The target is the S4 RNA-binding domain of YtzG, an uncharacterized RNA pseudouridine synthase from Bacillus subtilis.

Target sequence: MRLDKLLANSGYGSRKEVKAVVKAGAVMIDGKPAKDVKEHVDPDTQEVTVYGEPVDYREFIYLMM

Starting antibody Fv, each chain numbered sequentially: VH: QVQLVQSGAEVKKPGASVKVSCKAFGYDVTRRRMHWVRQAPGQGLEWVGWISFLKGETNYAQKFQGRVTMTRDTSISTAYMELSRLRSDDTAVYYCARLNSIRAAFDIWGQGTMVTVSS VL: DIQMTQSPSSVSASVGDRVTIACRASESIDILLNWYQQRPGKAPQLLIYAADRLQSGVPSRFSGSGSGTDFTLTINSLQPEDFATYYCQQGWSSPATFGGGTKLEIK

Folding the sequences together gives this model.
Amino acid sequence: MRLDKLLANSGYGSRKEVKAVVKAGAVMIDGKPAKDVKEHVDPDTQEVTVYGEPVDYREFIYLMM
Amino acid sequence: QVQLVQSGAEVKKPGASVKVSCKAFGYDVTRRRMHWVRQAPGQGLEWVGWISFLKGETNYAQKFQGRVTMTRDTSISTAYMELSRLRSDDTAVYYCARLNSIRAAFDIWGQGTMVTVSS
Amino acid sequence: DIQMTQSPSSVSASVGDRVTIACRASESIDILLNWYQQRPGKAPQLLIYAADRLQSGVPSRFSGSGSGTDFTLTINSLQPEDFATYYCQQGWSSPATFGGGTKLEIK
């Protein structure tokens, strides 16, 4: 899935805030800085961190309605 | 309710060490970092460093390298900061603070621990 | 390290006044600028994050603006509880760095 989608589904802020943290190099995918908010990531096999803390996402919360 | 509760005020002589504790309530610390920030009387805020609960990894401001040691005990949700070879200019309030990684901001602060270093 | 410069260092104002505080970064920090309020004898409290976003529970008389290197905190219709010291802080890179503070005093 796209990185911006993962972060949005995980409760991270507005699109502007997400772009800023990615630009700052604070978002890591398997220990390497994310290059773009639109970069593809697999949250089941890759570790995503923001300022060194793992992203806790709830992809299926939307589907529980 | 999320809060950080610190140990009580300390009075030390030059050359001694001090160890301040910070206990977290209301959230899981396991995969989080704890930051430390100090403030000398009438002065601004100065970042000291962080510790990661998961692996005990630390990152210290260069000014404190070699004098500060941060540790944690995940089982009691507590972080510690020890400062050695104290001098009078280490007199300050020492805060622990949580970085909200989403906001890139310190959203929760402990009440502060006054450390007074006097001869 | 990114240096944060606040101005002025102190401001005297009356209840009901509008106050503006400036913060400048030594290099671009995009929008990752935070403001804290510290009342006498208390810990700092997060007021504004991401330059212009109010933390939950913060009154709407507080606002922030800016991007890149130049940022502003504005307090409209100053209240008695607003007499405190205000700090900016960059959230862009390690180490976290703070401005020198602005003390807001009763005139």

All structures and binding outcomes here are computed predictions, not experimental measurements.

With VL L32F, would the binder be expected to hold the target more firmly?

Result: No, far less firmly. VL L32 rests against A20 and V21 on a target helix, whereas the phenylalanine variant cannot be placed reliably. The ring may be too bulky for that spot. The starting design remains the running best.

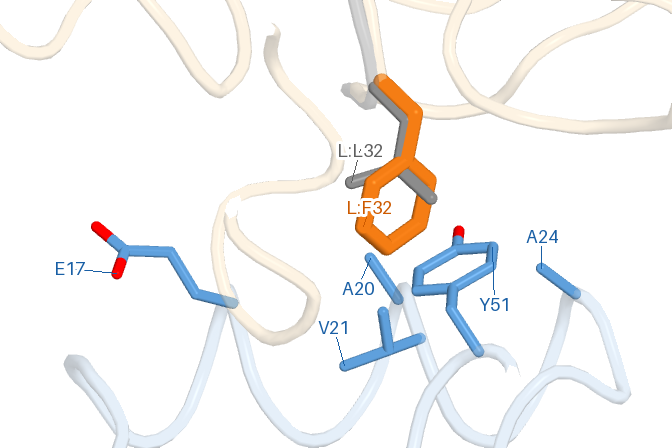
VL L32F is overlaid on the earlier pose near target A20 and V21, with the old side chain gray, the new one orange and target residues blue. Throughout, dashed lines are the polar contacts of just the one model drawn; only those that persist from model to model count as bonds in the text.

Does VH S101D help or harm predicted binding?

Result: It harms it greatly. The serine lies against target V50 and Y51, and with aspartate no dependable complex emerges. A negative charge is plausibly costly beside these largely nonpolar side chains and the nearby target E53.

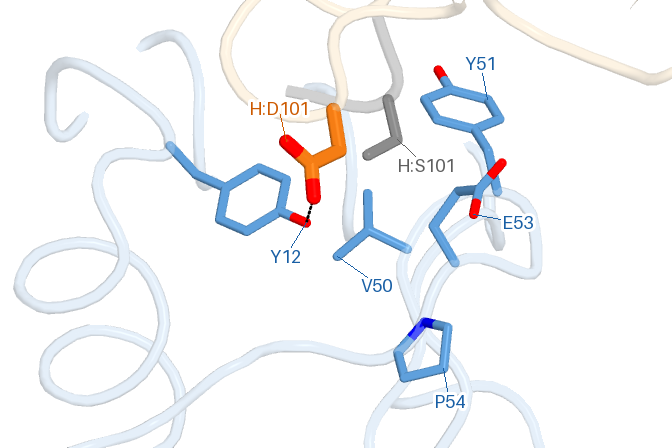
VH S101D is shown with target V50, Y51 and E53.

What is the verdict on VH L54Y/I102P: a help, a hindrance or neither?

Result: A predicted help, and this variant becomes the running best. Neither residue at VH 54 makes a consistent target contact here, and proline at VH 102 meets target Y12 as isoleucine does. The contacts do not explain the gain, and neither edit can be credited alone.

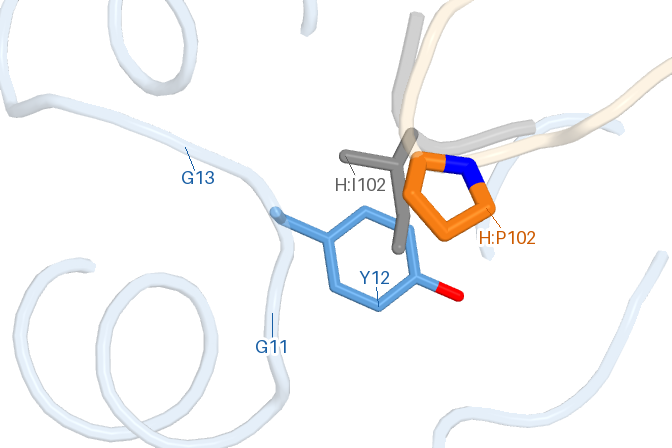
VH I102P is shown beside target G11, Y12 and G13.

Is the VL G91L variant likely to gain or lose affinity?

Result: It is predicted to gain a great deal, and the edit is carried forward. The backbone hydrogen bond to target Y51 survives, while leucine adds a side chain against that tyrosine. VH S101 also gains contact with target E53. Covering more of the aromatic ring with a hydrophobic group probably accounts for the improvement.

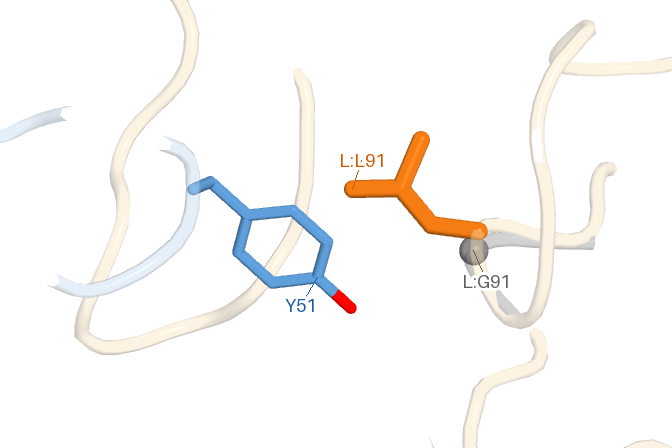
VL G91L is shown with target Y51.

Would VH R32D give the binder a firmer predicted hold?

Result: No, a weaker one. The arginine lies against target E53 and forms a salt bridge with it, while aspartate puts like charges together. VH S101 also trades its hydrogen bond to target E53 for one to the backbone of target V50. A new salt bridge between VH K55 and target E47 apparently cannot compensate.

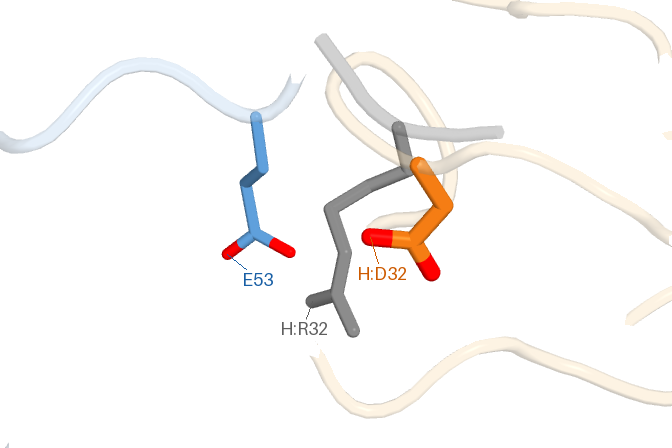
VH R32D is shown with target E53.

Put plainly, does VH R33W/Y54Q help or harm?

Result: It harms predicted binding. Tryptophan touches target Y51 and G52 but lacks the hydrogen bonds that VH R33 makes to target Y51 and E53. Glutamine gives up the hydrogen bond to target E47 that VH Y54 makes in the running best. Either edit, or both, could be responsible.

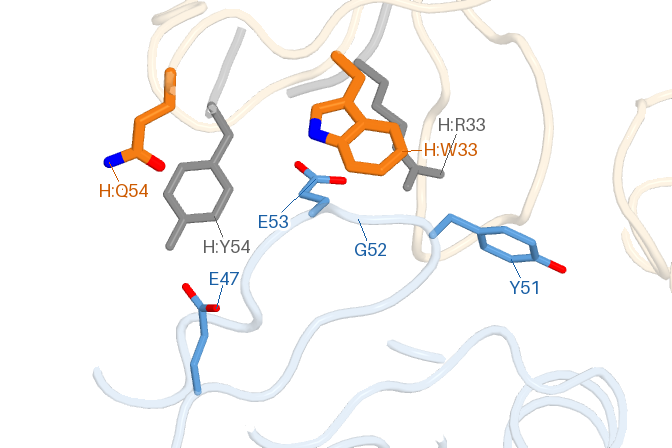
VH R33W/Y54Q is shown with target E47, Y51, G52 and E53.

Is VH R31G a help, a hindrance or neither?

Result: Neither, really; predicted binding is about the same, and the running best stands. Arginine's salt bridge to target E47 and its packing against target P54 give way to glancing contacts with the target's G52 to P54 stretch. VH L99 picks up contact with target E53. The arginine seems dispensable despite its charge pairing.

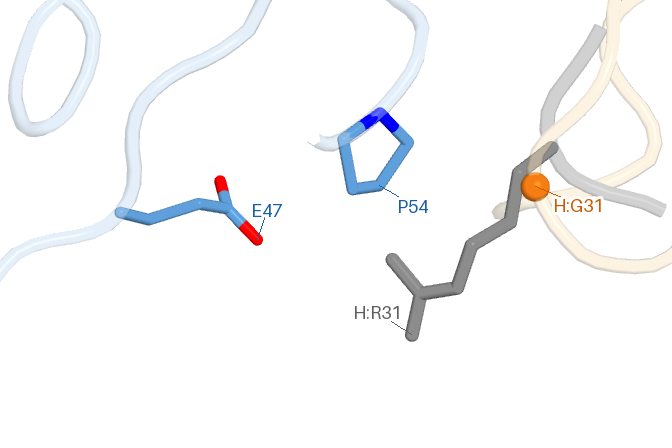
VH R31G is shown with target E47 and P54.

Should the VH S101R variant be expected to gain or lose affinity?

Result: It is expected to lose a great deal. In the running best, serine hydrogen-bonds to target Y12 and E53 and sits against target V50. Arginine gives up those interactions, though it touches target Y12, forms a salt bridge with target E53 and bonds to the backbone of target P54. VL R53 also stops packing against target E17. The site appears to suit a small hydroxyl better than either charge.

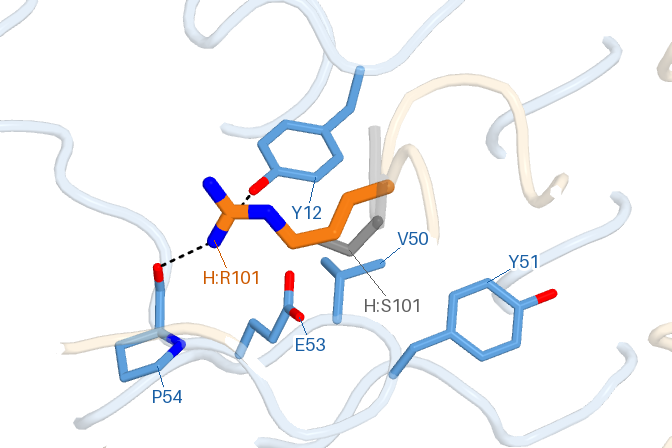
VH S101R is shown among target Y12, V50, E53 and P54.

With VH R32Y, would the modelled binder hold on more firmly?

Result: No, far less firmly. Tyrosine cannot reproduce arginine's salt bridge to target E53, and the variant has no trustworthy bound arrangement. Together with the aspartate result, this suggests that positive charge matters here.

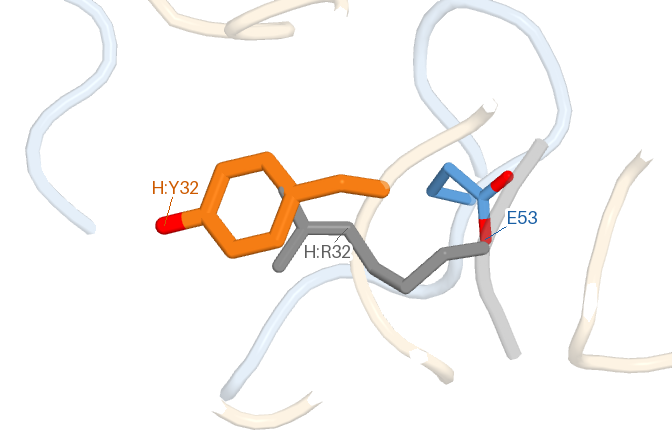
VH R32Y is shown beside target E53.

Does VH A104R/F106L help or harm binding?

Result: It does great harm in the prediction. VH A104 sits against target Y51. Arginine keeps that contact and reaches the target's V21, E17 and Y12 backbone, while VH 106 has no consistent contact either way. However, VL L91 no longer packs against target Y51, nor VL R53 against target E17, and VH S101 loses its hydrogen bond to target E53. The long side chain may displace its neighbours, though the two edits are not tested separately.

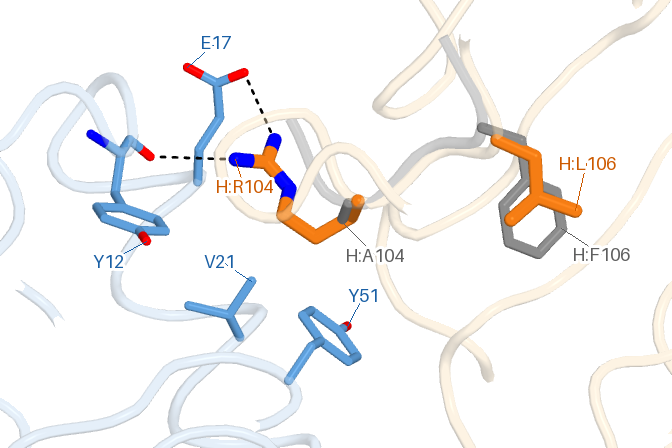
VH A104R/F106L is shown with target Y12, E17, V21 and Y51.

How does VH P102F/VL W92Y rate: a help, a hindrance or neither?

Result: A predicted hindrance. Phenylalanine keeps proline's contact with target Y12 and adds target G11, while tyrosine meets target K23 and A24 as tryptophan does. The contacts leave the loss unexplained, although proline's rigidity or tryptophan's broader face might matter.

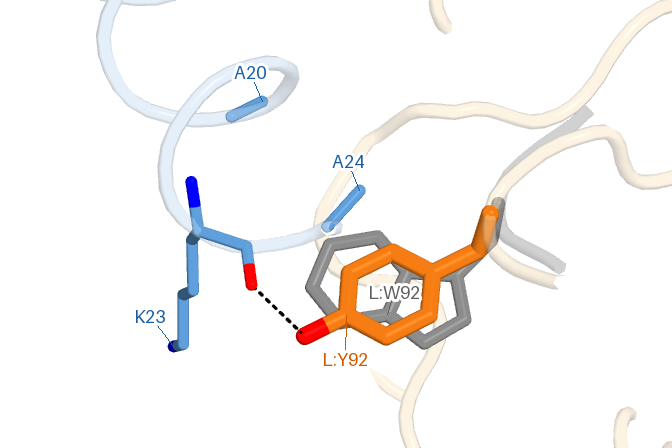
VL W92Y is shown with target A20, K23 and A24.

Is affinity likely to rise or fall with VH R31M/VL D30W?

Result: It is predicted to fall sharply. Methionine stays against target P54 without the salt bridge to target E47. Tryptophan spreads over target K19, A20 and K23 but forfeits aspartate's salt bridge to the last of these. Since VH 31 tolerates glycine, suspicion falls on removing an acid beside the target's lysines, though this pair cannot prove it.

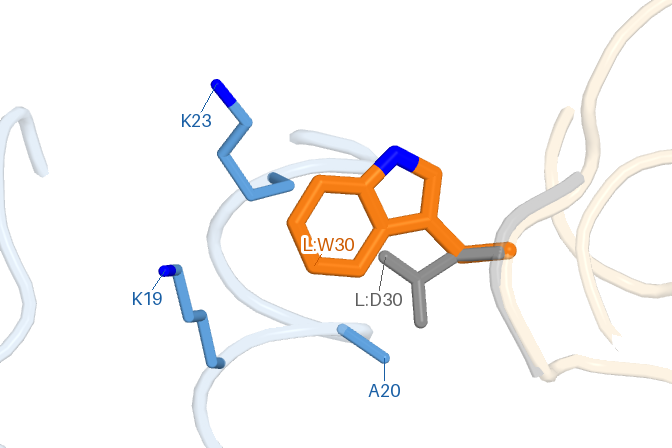
VL D30W is shown with target K19, A20 and K23.

Would VL L32W/L91I tighten the predicted hold on the target?

Result: No, it loosens it greatly. VL L32 contacts target A20 and V21, and VL L91 contacts target Y51; with both replaced, the binder's position is uncertain. Crowding by tryptophan would fit the earlier phenylalanine result, but isoleucine's branching near the backbone could also contribute.

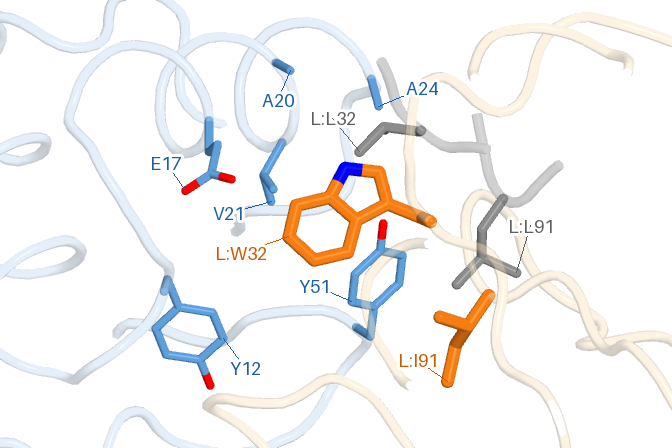
VL L32W/L91I is shown with target A20, V21 and Y51.

Is VH L99D helpful or harmful?

Result: Very harmful to predicted binding. Leucine lies against target Y51, and the aspartate variant yields no reliable complex. It probably removes hydrophobic cover from the ring while bringing negative charge near target E53.

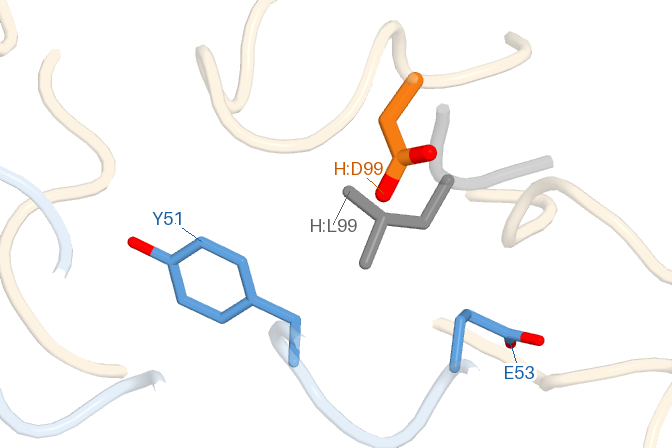
VH L99D is shown with target Y51 and E53.

What is the verdict on VH R31V/S101H: help, hindrance or neither?

Result: A large predicted hindrance. The edits replace an arginine paired with target E47 and a serine bonded to target Y12 and E53, and the resulting structure is too uncertain to read. Histidine is the likelier cause, given the other results at both positions, but its effect is not isolated.

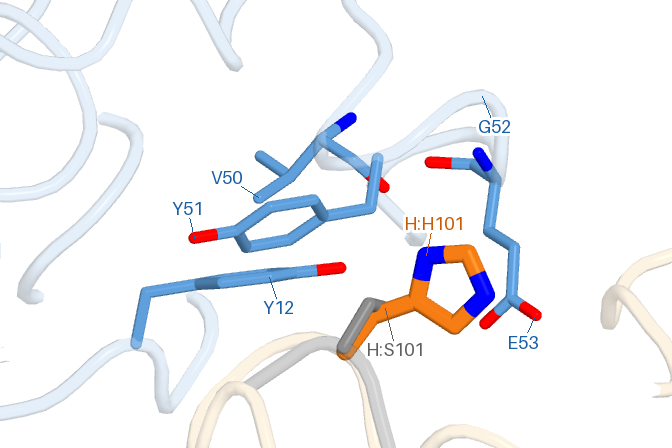
VH S101H is overlaid on the earlier pose near target Y12, V50, Y51 and E53.

Is the VH R33V variant likely to gain or lose affinity?

Result: It is predicted to gain, and it becomes the running best. Valine gives up arginine's contacts with target Y51, keeps the backbone hydrogen bond to target E53 and settles against target G52 and E53. Elsewhere, VH K55 pairs with target E47 and VH L99 reaches target E53, while VL R53 loses its packing against target E17. A compact side chain may let this target loop sit more snugly.

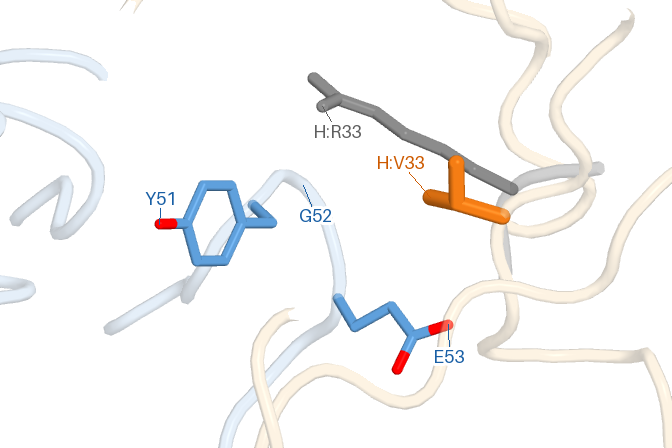
VH R33V is shown with target Y51, G52 and E53.

The best design overall carries VH R33V/L54Y/I102P and VL G91L, and is predicted to bind far better than the start.

Its sequence: VH: QVQLVQSGAEVKKPGASVKVSCKAFGYDVTRRVMHWVRQAPGQGLEWVGWISFYKGETNYAQKFQGRVTMTRDTSISTAYMELSRLRSDDTAVYYCARLNSPRAAFDIWGQGTMVTVSS VL: DIQMTQSPSSVSASVGDRVTIACRASESIDILLNWYQQRPGKAPQLLIYAADRLQSGVPSRFSGSGSGTDFTLTINSLQPEDFATYYCQQLWSSPATFGGGTKLEIK

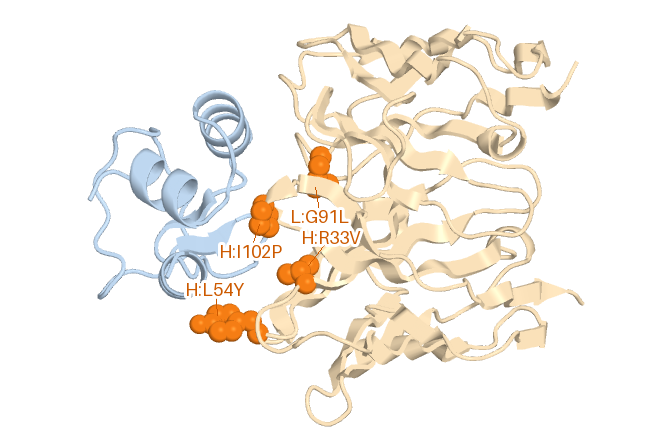
The whole final complex is shown with the target pale blue, the binder pale orange and side chains that differ from the start as orange spheres.

Against this target, the predictions favor nonpolar side chains around target Y51: leucine at VL 91 and VH 99, and probably a small residue at VH 104. Around target E53, they favor arginine at VH 32, compact valine at VH 33 and serine's small hydroxyl at VH 101. Along the target helix they favor leucine at VL 32 and, less certainly, aspartate at VL 30 and tryptophan at VL 92. VH Y54 and VH P102 are supported as a pair, while VH 31 can do without its side chain. The predictions argue against acids at VH 32, 99 and 101, larger residues at VH 101, and aromatic rings at VH 32 or VL 32.